Researcher: The target, a ribbon-helix-helix domain-containing protein from Alphaproteobacteria, has a single tyrosine, which sits on a helix in the site our nanobody covers.

The target's sequence is: MSRERKHSLAIAGHRTSVSLEEPFWAALKVIAAQERRTLAALVADVDSHRGEANLSSALRLHVLAHYQRLAGRG

The starting nanobody is: QVQLQESGGGLVQPGGSLRLSCAASGSSISTYVLGWYRQAPGKQRELVAAIDPIGFTEYADSVKGRFTISRDNAKNTVYLQMNSLKPEDTAVYYCTALDILKASFYWGQGTQVTVSS

Predicted starting complex, target first:
């Protein structure tokens, strides 16, 4: 079973391909829905703040940080 | 070692209902993001529903209003209630879990759902 899957999104007027494990991708969709924003907008926001870090890594960290804050872990 | 086991699949007529269960062993699911995926023959696997540790959910557009994901942390189980089933819902359904503390994820082996007369 493939660990990562490519996801295509339109970000800032460009199509972007993101390789991310499906369970992490599902978590991003839940976070976006929770925040009442599109998945593309959430990914764009993470993309704009990642600096030179790999986008997929930044997205995984975003998911983990989000839920670890809710669990009281910092 | 966390293991996920799906059950509840089968053959059902259009308009019918099924409830899928996914029992986890080896760890508590209380801090997991849980999901159901499905894959029909010749198609890419797609997210059907997800539920996070605090109860927020997301659904594929094609199942909104018909399917409900829920979790029972005491039974260490996640469910997918599928109502108003259509032939297009025919697929192997997979349970998934993301452990937000260990950054690890798990897949079940799948259960077949067939919607046909």
């Amino acid at each position: 079973m493939s660990r990562e899957r490519k996801h295509s999104l339109a970000i800032a007027g460009h199509r972007t391909s993101v390789s991310l494990e499906e369970p992490f991708w599902a978590a991003l969709k839940v976070i976006a829905a929770q925040e009442r924003r599109t998945l593309a907008a959430l990914v764009a926001d993470v993309d704009s703040h990642r600096g030179e870090a790999n986008l997929s890594s930044a997205l995984r960290l975003h998911v983990l940080a989000h839920y670890q804050r809710l669990a009281g872990r910092g | 070692q966390v293991q996920l086991q799906e059950s509840g699949g089968g053959l059902v007529q259009p308009g019918g209902s099924l409830r899928l269960s996914c029992a986890a062993s080896g760890s508590s699911i209380s801090t997991y993001v849980l999901g159901w995926y499905r894959q029909a023959p010749g198609k890419q696997r797609e997210l059907v529903a997800a539920i996070d540790p605090i109860g927020f959910t997301e659904y594929a557009d094609s199942v909104k209003g018909r399917f409900t994901i829920s979790r029972d942390n005491a039974k260490n189980t996640v469910y997918l209630q599928m109502n108003s089933l259509k032939p297009e819902d025919t697929a192997v359904y997979y349970c998934t879990a993301l452990d937000i503390l260990k950054a690890s994820f798990y897949w079940g082996q799948g259960t077949q759902v067939t919607v046909s007369s």

How do the two meet?

Modeller: Every structure and outcome I describe is a prediction from a structural model, plausible but not verified by measurement. Numbering runs sequentially along each chain and follows no antibody scheme. The tyrosine is the target's Y67, and all three of the nanobody's CDR loops reach it. CDR3 also covers the target's P23 and F24, while the framework meets its R5 and E22.

Researcher: In the nanobody's CDR3, I100 lies against the target's Y67 and Q68, and its backbone hydrogen-bonds to Q68. What does I100F do?

Modeller: It outperforms the start in silico and becomes the working design. F100 keeps the same partners and the backbone bond. The contacts don't explain the gain, though a flat ring may fit well beside the tyrosine.

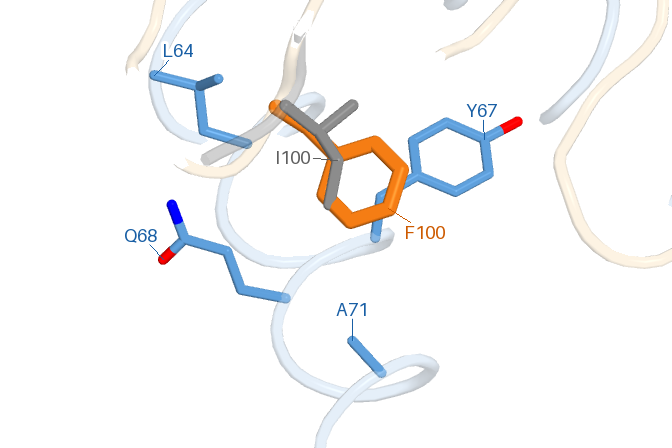
I100F beside the target's L64, Y67, Q68 and A71, with the old side chain gray, the new one orange and target residues blue. Here and below, any dashes link polar atoms that lie close in one sampled model; the text counts only contacts that most of the models share.

Researcher: V33, in CDR1, rests on the target's A27 and Y67. What about V33A?

Modeller: That variant ranks far lower. A33 makes no lasting contact with the target. The nanobody's F100 picks up the target's L64, but its E58 loses K29 and its F105 loses F24. Valine probably fills a hydrophobic space that alanine is too short to reach.

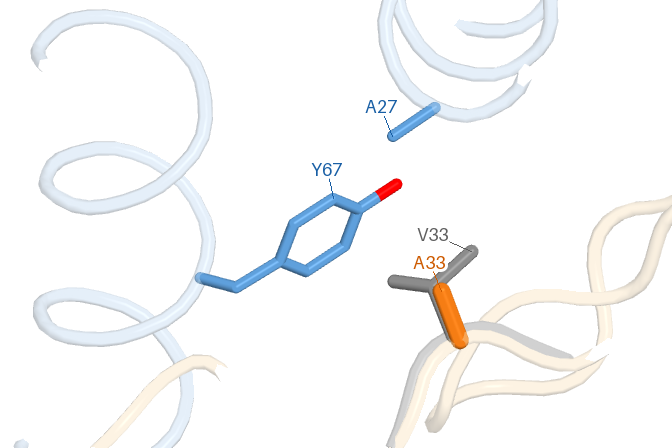
V33A with the target's A27 and Y67.

Researcher: And V33Y, putting a large ring where the valine meets A27 and Y67?

Modeller: It scores far below the working design, and the model cannot place the nanobody with confidence. With alanine also faring badly, I infer a snug space that suits valine and has no room for tyrosine. V33 stays.

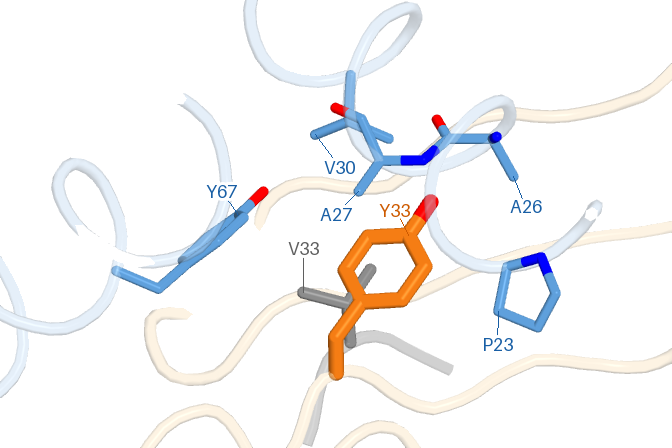
V33Y among the target's P23, A26, A27, V30 and Y67.

Researcher: P53, in CDR2, touches the target's Y67. How does P53L fare?

Modeller: It ranks about level, so the working design keeps proline. L53 reaches the target's L70 and A71 as well as Y67, and F100 also gains A71. The extra hydrophobic contact may be offset by losing proline's hold on the loop's shape.

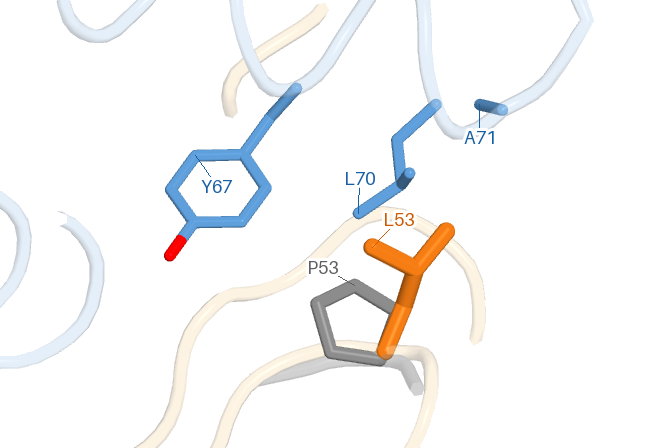
P53L with the target's Y67, L70 and A71.

Researcher: What about V33A+L98P? The valine contacts the target's A27 and Y67, and L98, in CDR3, covers its P23 and F24.

Modeller: The pair underperforms badly in silico and is dropped. No reliable binding arrangement emerges. Proline could distort CDR3 and uncover that hydrophobic patch, but V33A alone already costs a great deal, so the effect of L98P can't be separated.

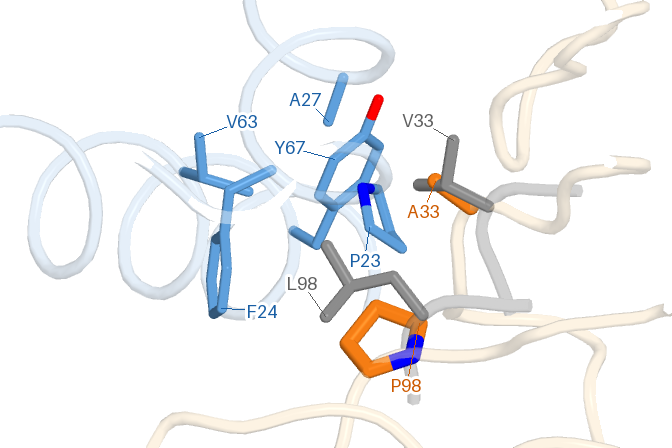
V33A+L98P with the target's P23, F24, A27, V63 and Y67.

Researcher: D52, in CDR2, sits against the target's V30 and Y67 and hydrogen-bonds to the tyrosine. What happens with D52T?

Modeller: The variant falls far below the working design, and its placement on the target is uncertain. Threonine is uncharged and branches close to the backbone, so it probably can't stand in for the carboxylate beside Y67. D52 stays.

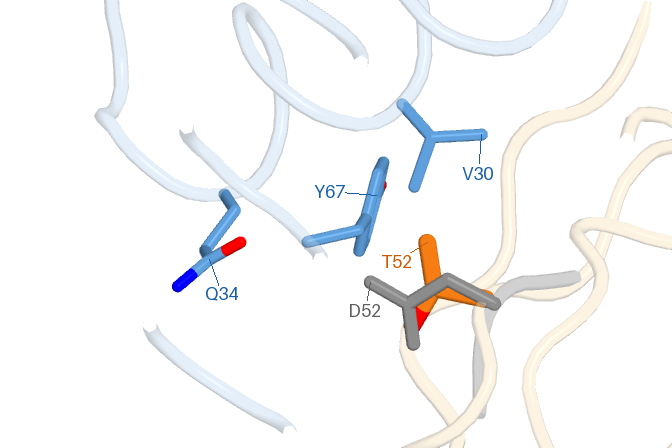
D52T, laid onto the earlier design's pose, with the target's V30, Q34 and Y67.

Researcher: L101, in CDR3, only grazes the target's Q68. Does L101H matter?

Modeller: It scores about the same and isn't carried forward. H101 just brushes Q68 and A71. The position seems to lie at the rim, where a greasy side chain and a polar ring serve equally well.

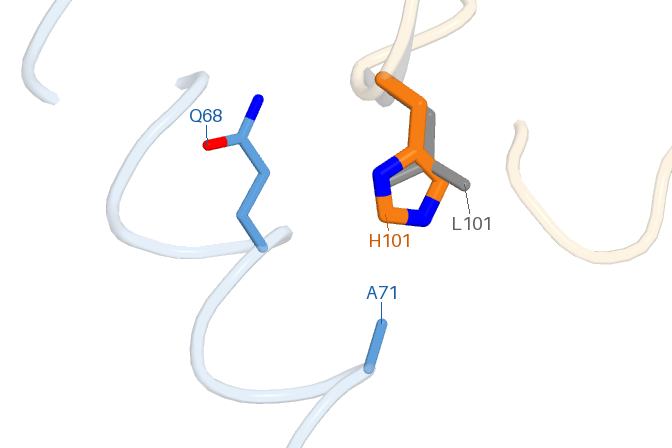
L101H near the target's Q68 and A71.

Researcher: Take P53F+F100T. P53 touches the target's Y67, and F100 lies along Y67 and Q68, with its backbone bonded to Q68.

Modeller: This variant ranks higher, and both changes enter the working design. F53 spreads over Y67, L70 and A71. T100 gives up the packing against Q68 but keeps Y67 and the backbone bond, which doesn't need a particular side chain. The ring at 53 may cover the helix's hydrophobic face well enough to make one at 100 unnecessary, but neither change is tested alone, so the credit belongs to the pair.

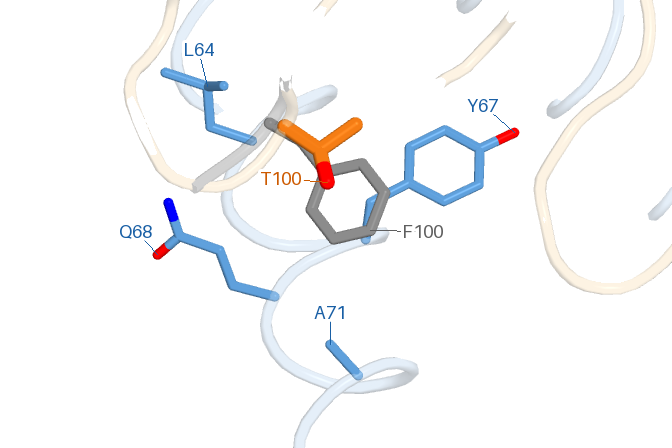
F100T, one change of the pair, with the target's L64, Y67, Q68 and A71.

Researcher: F56, in CDR2, leans on the target's Q34. What does F56G give?

Modeller: It scores above the working design and takes its place. G56 has only slight contact with the target's V30 and Q34, so new contacts aren't the explanation. Perhaps a bulky hydrophobic ring gains little against a polar glutamine, or glycine lets the loop turn more easily.

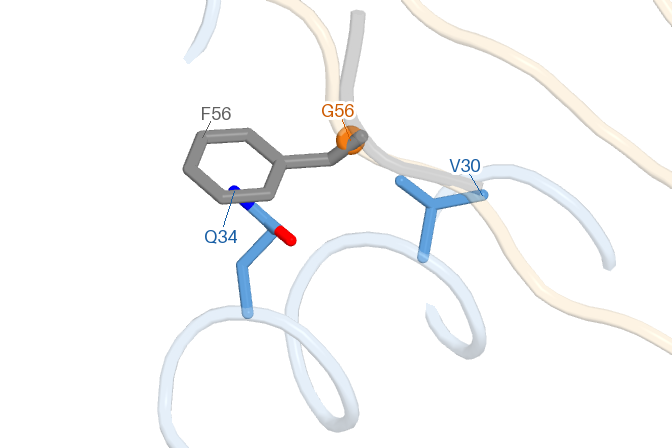
F56G with the target's V30 and Q34.

Researcher: A50, also in CDR2, is only just within reach of the target's A26 and V30. How about A50L?

Modeller: It underperforms in silico, so alanine stays. L50 does settle against A26 and V30, and the nanobody's D52 gains a hydrogen bond to Q34. However, V33 loses the target's A27, and both D52 and E58 lose V30. The leucine seems to act as a wedge, making its own contacts at its neighbours' expense.

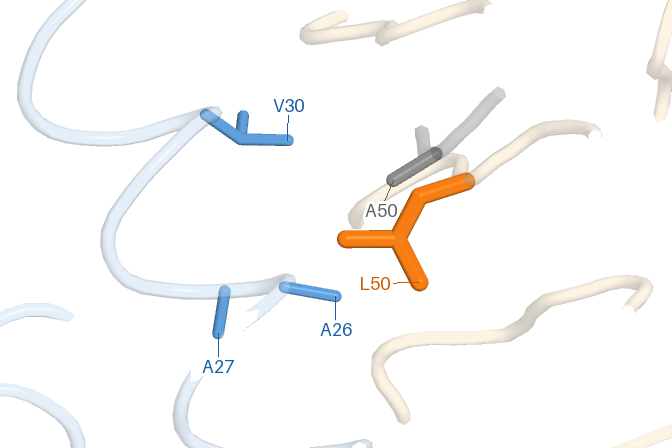
A50L with the target's A26, A27 and V30.

Researcher: Now F53A+F105Y. F53 covers the target's Y67, L70 and A71, and F105, in CDR3, contacts its S2, E21, P23 and F24.

Modeller: That ranks far lower and is set aside. The model finds no convincing way to seat it. Alanine would remove most of the hydrophobic cover at 53, and tyrosine would bring a hydroxyl near the P23 and F24 patch. Either change, or both, could be responsible.

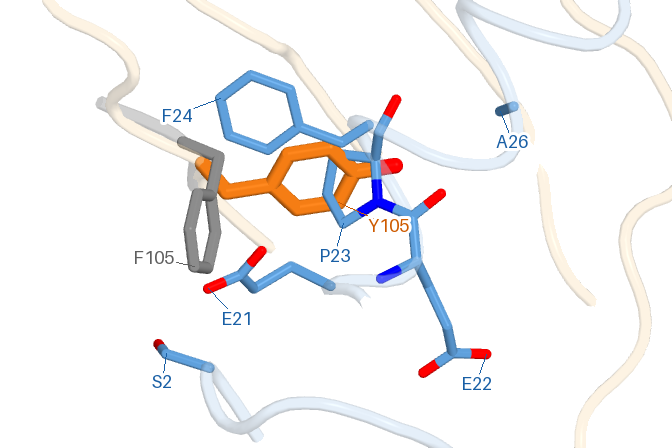
F105Y, one change of the pair, laid onto the earlier design's pose with the target's S2, E21, E22, P23, F24 and A26.

Researcher: D52N keeps nearly the shape of the aspartate that contacts the target's V30 and hydrogen-bonds to its Y67. How does it compare?

Modeller: It scores far below the working design and is not kept. Yet N52 still touches V30 and Y67, still bonds to Y67, and adds a hydrogen bond to Q34. The contacts don't account for the drop. Since threonine and asparagine are both neutral, I suspect the carboxylate itself matters, perhaps as a stronger acceptor for the tyrosine's hydroxyl.

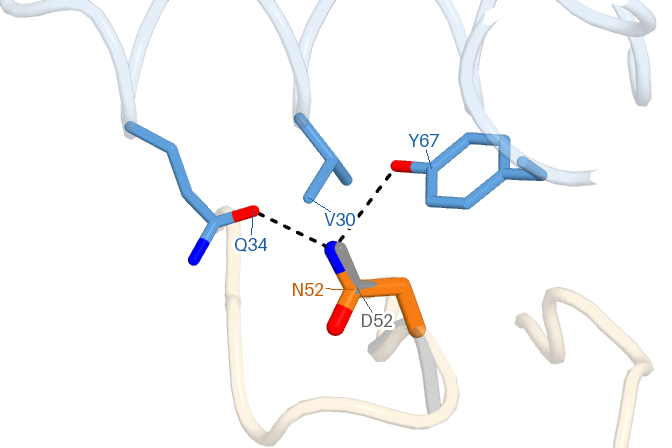
D52N with the target's V30, Q34 and Y67.

Researcher: What of D52Y+F105I? That replaces the same aspartate at the target's V30 and Y67, along with the ring against its S2, E21, P23 and F24.

Modeller: It underperforms by a wide margin in silico, with no trustworthy placement, and the working design stands. Losing the carboxylate could be enough, given the other variants at 52, and tyrosine adds bulk too. F105I can't be judged from this pair.

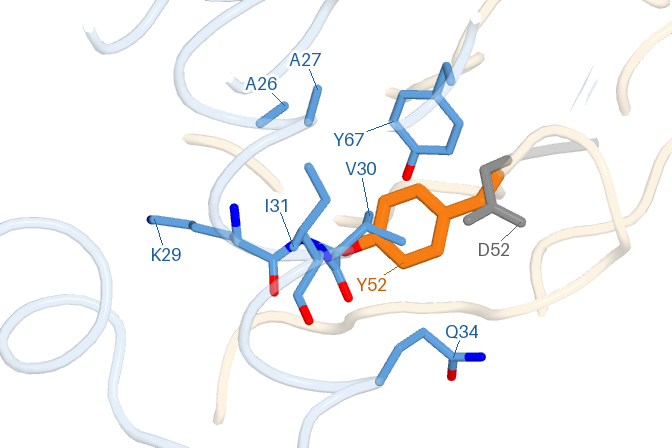
D52Y, one change of the pair, laid onto the earlier design's pose with the target's A26, A27, K29, V30, I31, Q34 and Y67.

Researcher: And F105M alone, where the phenylalanine meets the target's S2, E21, P23 and F24?

Modeller: The two rank about equally, and phenylalanine is retained. M105 reaches all the same residues. A sizeable nonpolar side chain seems to suffice here, without having to be aromatic.

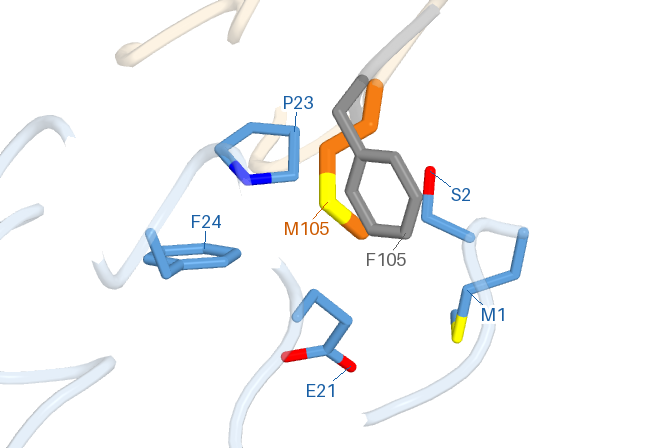
F105M with the target's M1, S2, E21, P23 and F24.

Researcher: F53 lies across the target's Y67, L70 and A71. What does F53L do?

Modeller: It scores on a par with the working design, which keeps F53. L53 touches the same residues, although the nanobody's F105 loses the target's F24. Leucine apparently covers this surface about as well as the ring. It also tied with proline earlier, which cautions against crediting size at 53 alone for the gain from P53F+F100T.

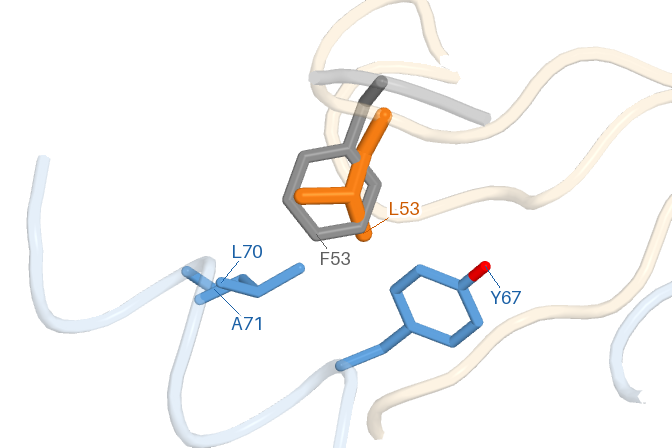
F53L with the target's Y67, L70 and A71.

Researcher: T31, in CDR1, makes only glancing contact with the target's A71. What about T31Y?

Modeller: The ranking hardly moves, and threonine stays. Y31 rests more fully on A71, but a contact with a small residue at the edge of the site probably adds little.

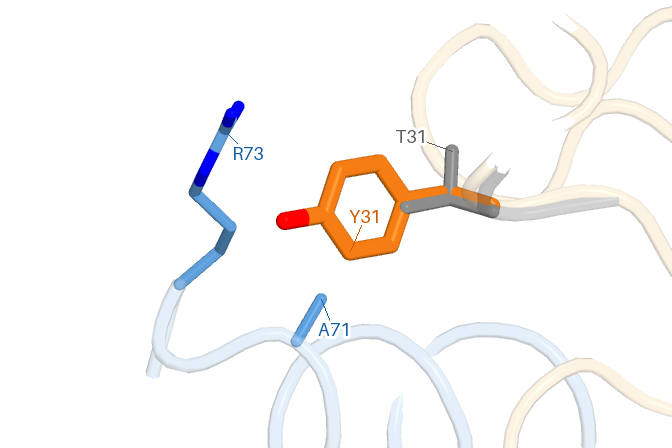
T31Y near the target's A71 and R73.

Researcher: Which design comes out best overall?

Modeller: The one carrying P53F+F56G+I100T relative to the start, with position 100 having passed through phenylalanine. It ranks far higher than the starting nanobody, and its interface is predicted with confidence.

Its sequence is: QVQLQESGGGLVQPGGSLRLSCAASGSSISTYVLGWYRQAPGKQRELVAAIDFIGGTEYADSVKGRFTISRDNAKNTVYLQMNSLKPEDTAVYYCTALDTLKASFYWGQGTQVTVSS

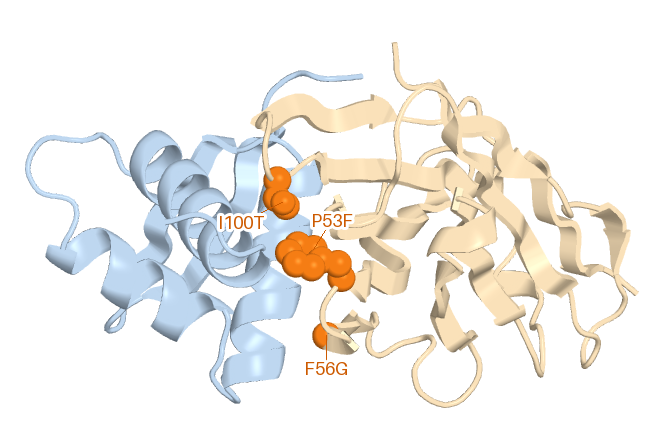
The whole final complex, with the target pale blue, the nanobody pale orange and the side chains that differ from the start as orange spheres.

Researcher: So what does this target want from a binder?

Modeller: The predictions favor a close fit around the target's Y67. On the nanobody, that means valine at 33, against A27 and Y67, and aspartate at 52, hydrogen-bonded to the tyrosine. Phenylalanine or leucine at 53 covers Y67, L70 and A71. Position 100 offers its backbone to Q68, and threonine works there alongside F53. The target's P23 and F24 are met by nonpolar side chains, leucine at 98 and phenylalanine or methionine at 105.

The framework contributes too, though no variant tests it. The nanobody's Y37 hydrogen-bonds to the backbone of the target's E22, its R45 forms a salt bridge with E22, its Q44 bonds to R5, and its W107 lies against M1, E22 and P23.

The predictions also favor small residues at the nanobody's 50 and 56, alanine and glycine respectively, while the changes at 31 and 101 make little difference. They argue against shrinking or greatly enlarging V33, giving up the charge at 52, or crowding position 50. Extra contacts alone are no sign of stronger predicted binding.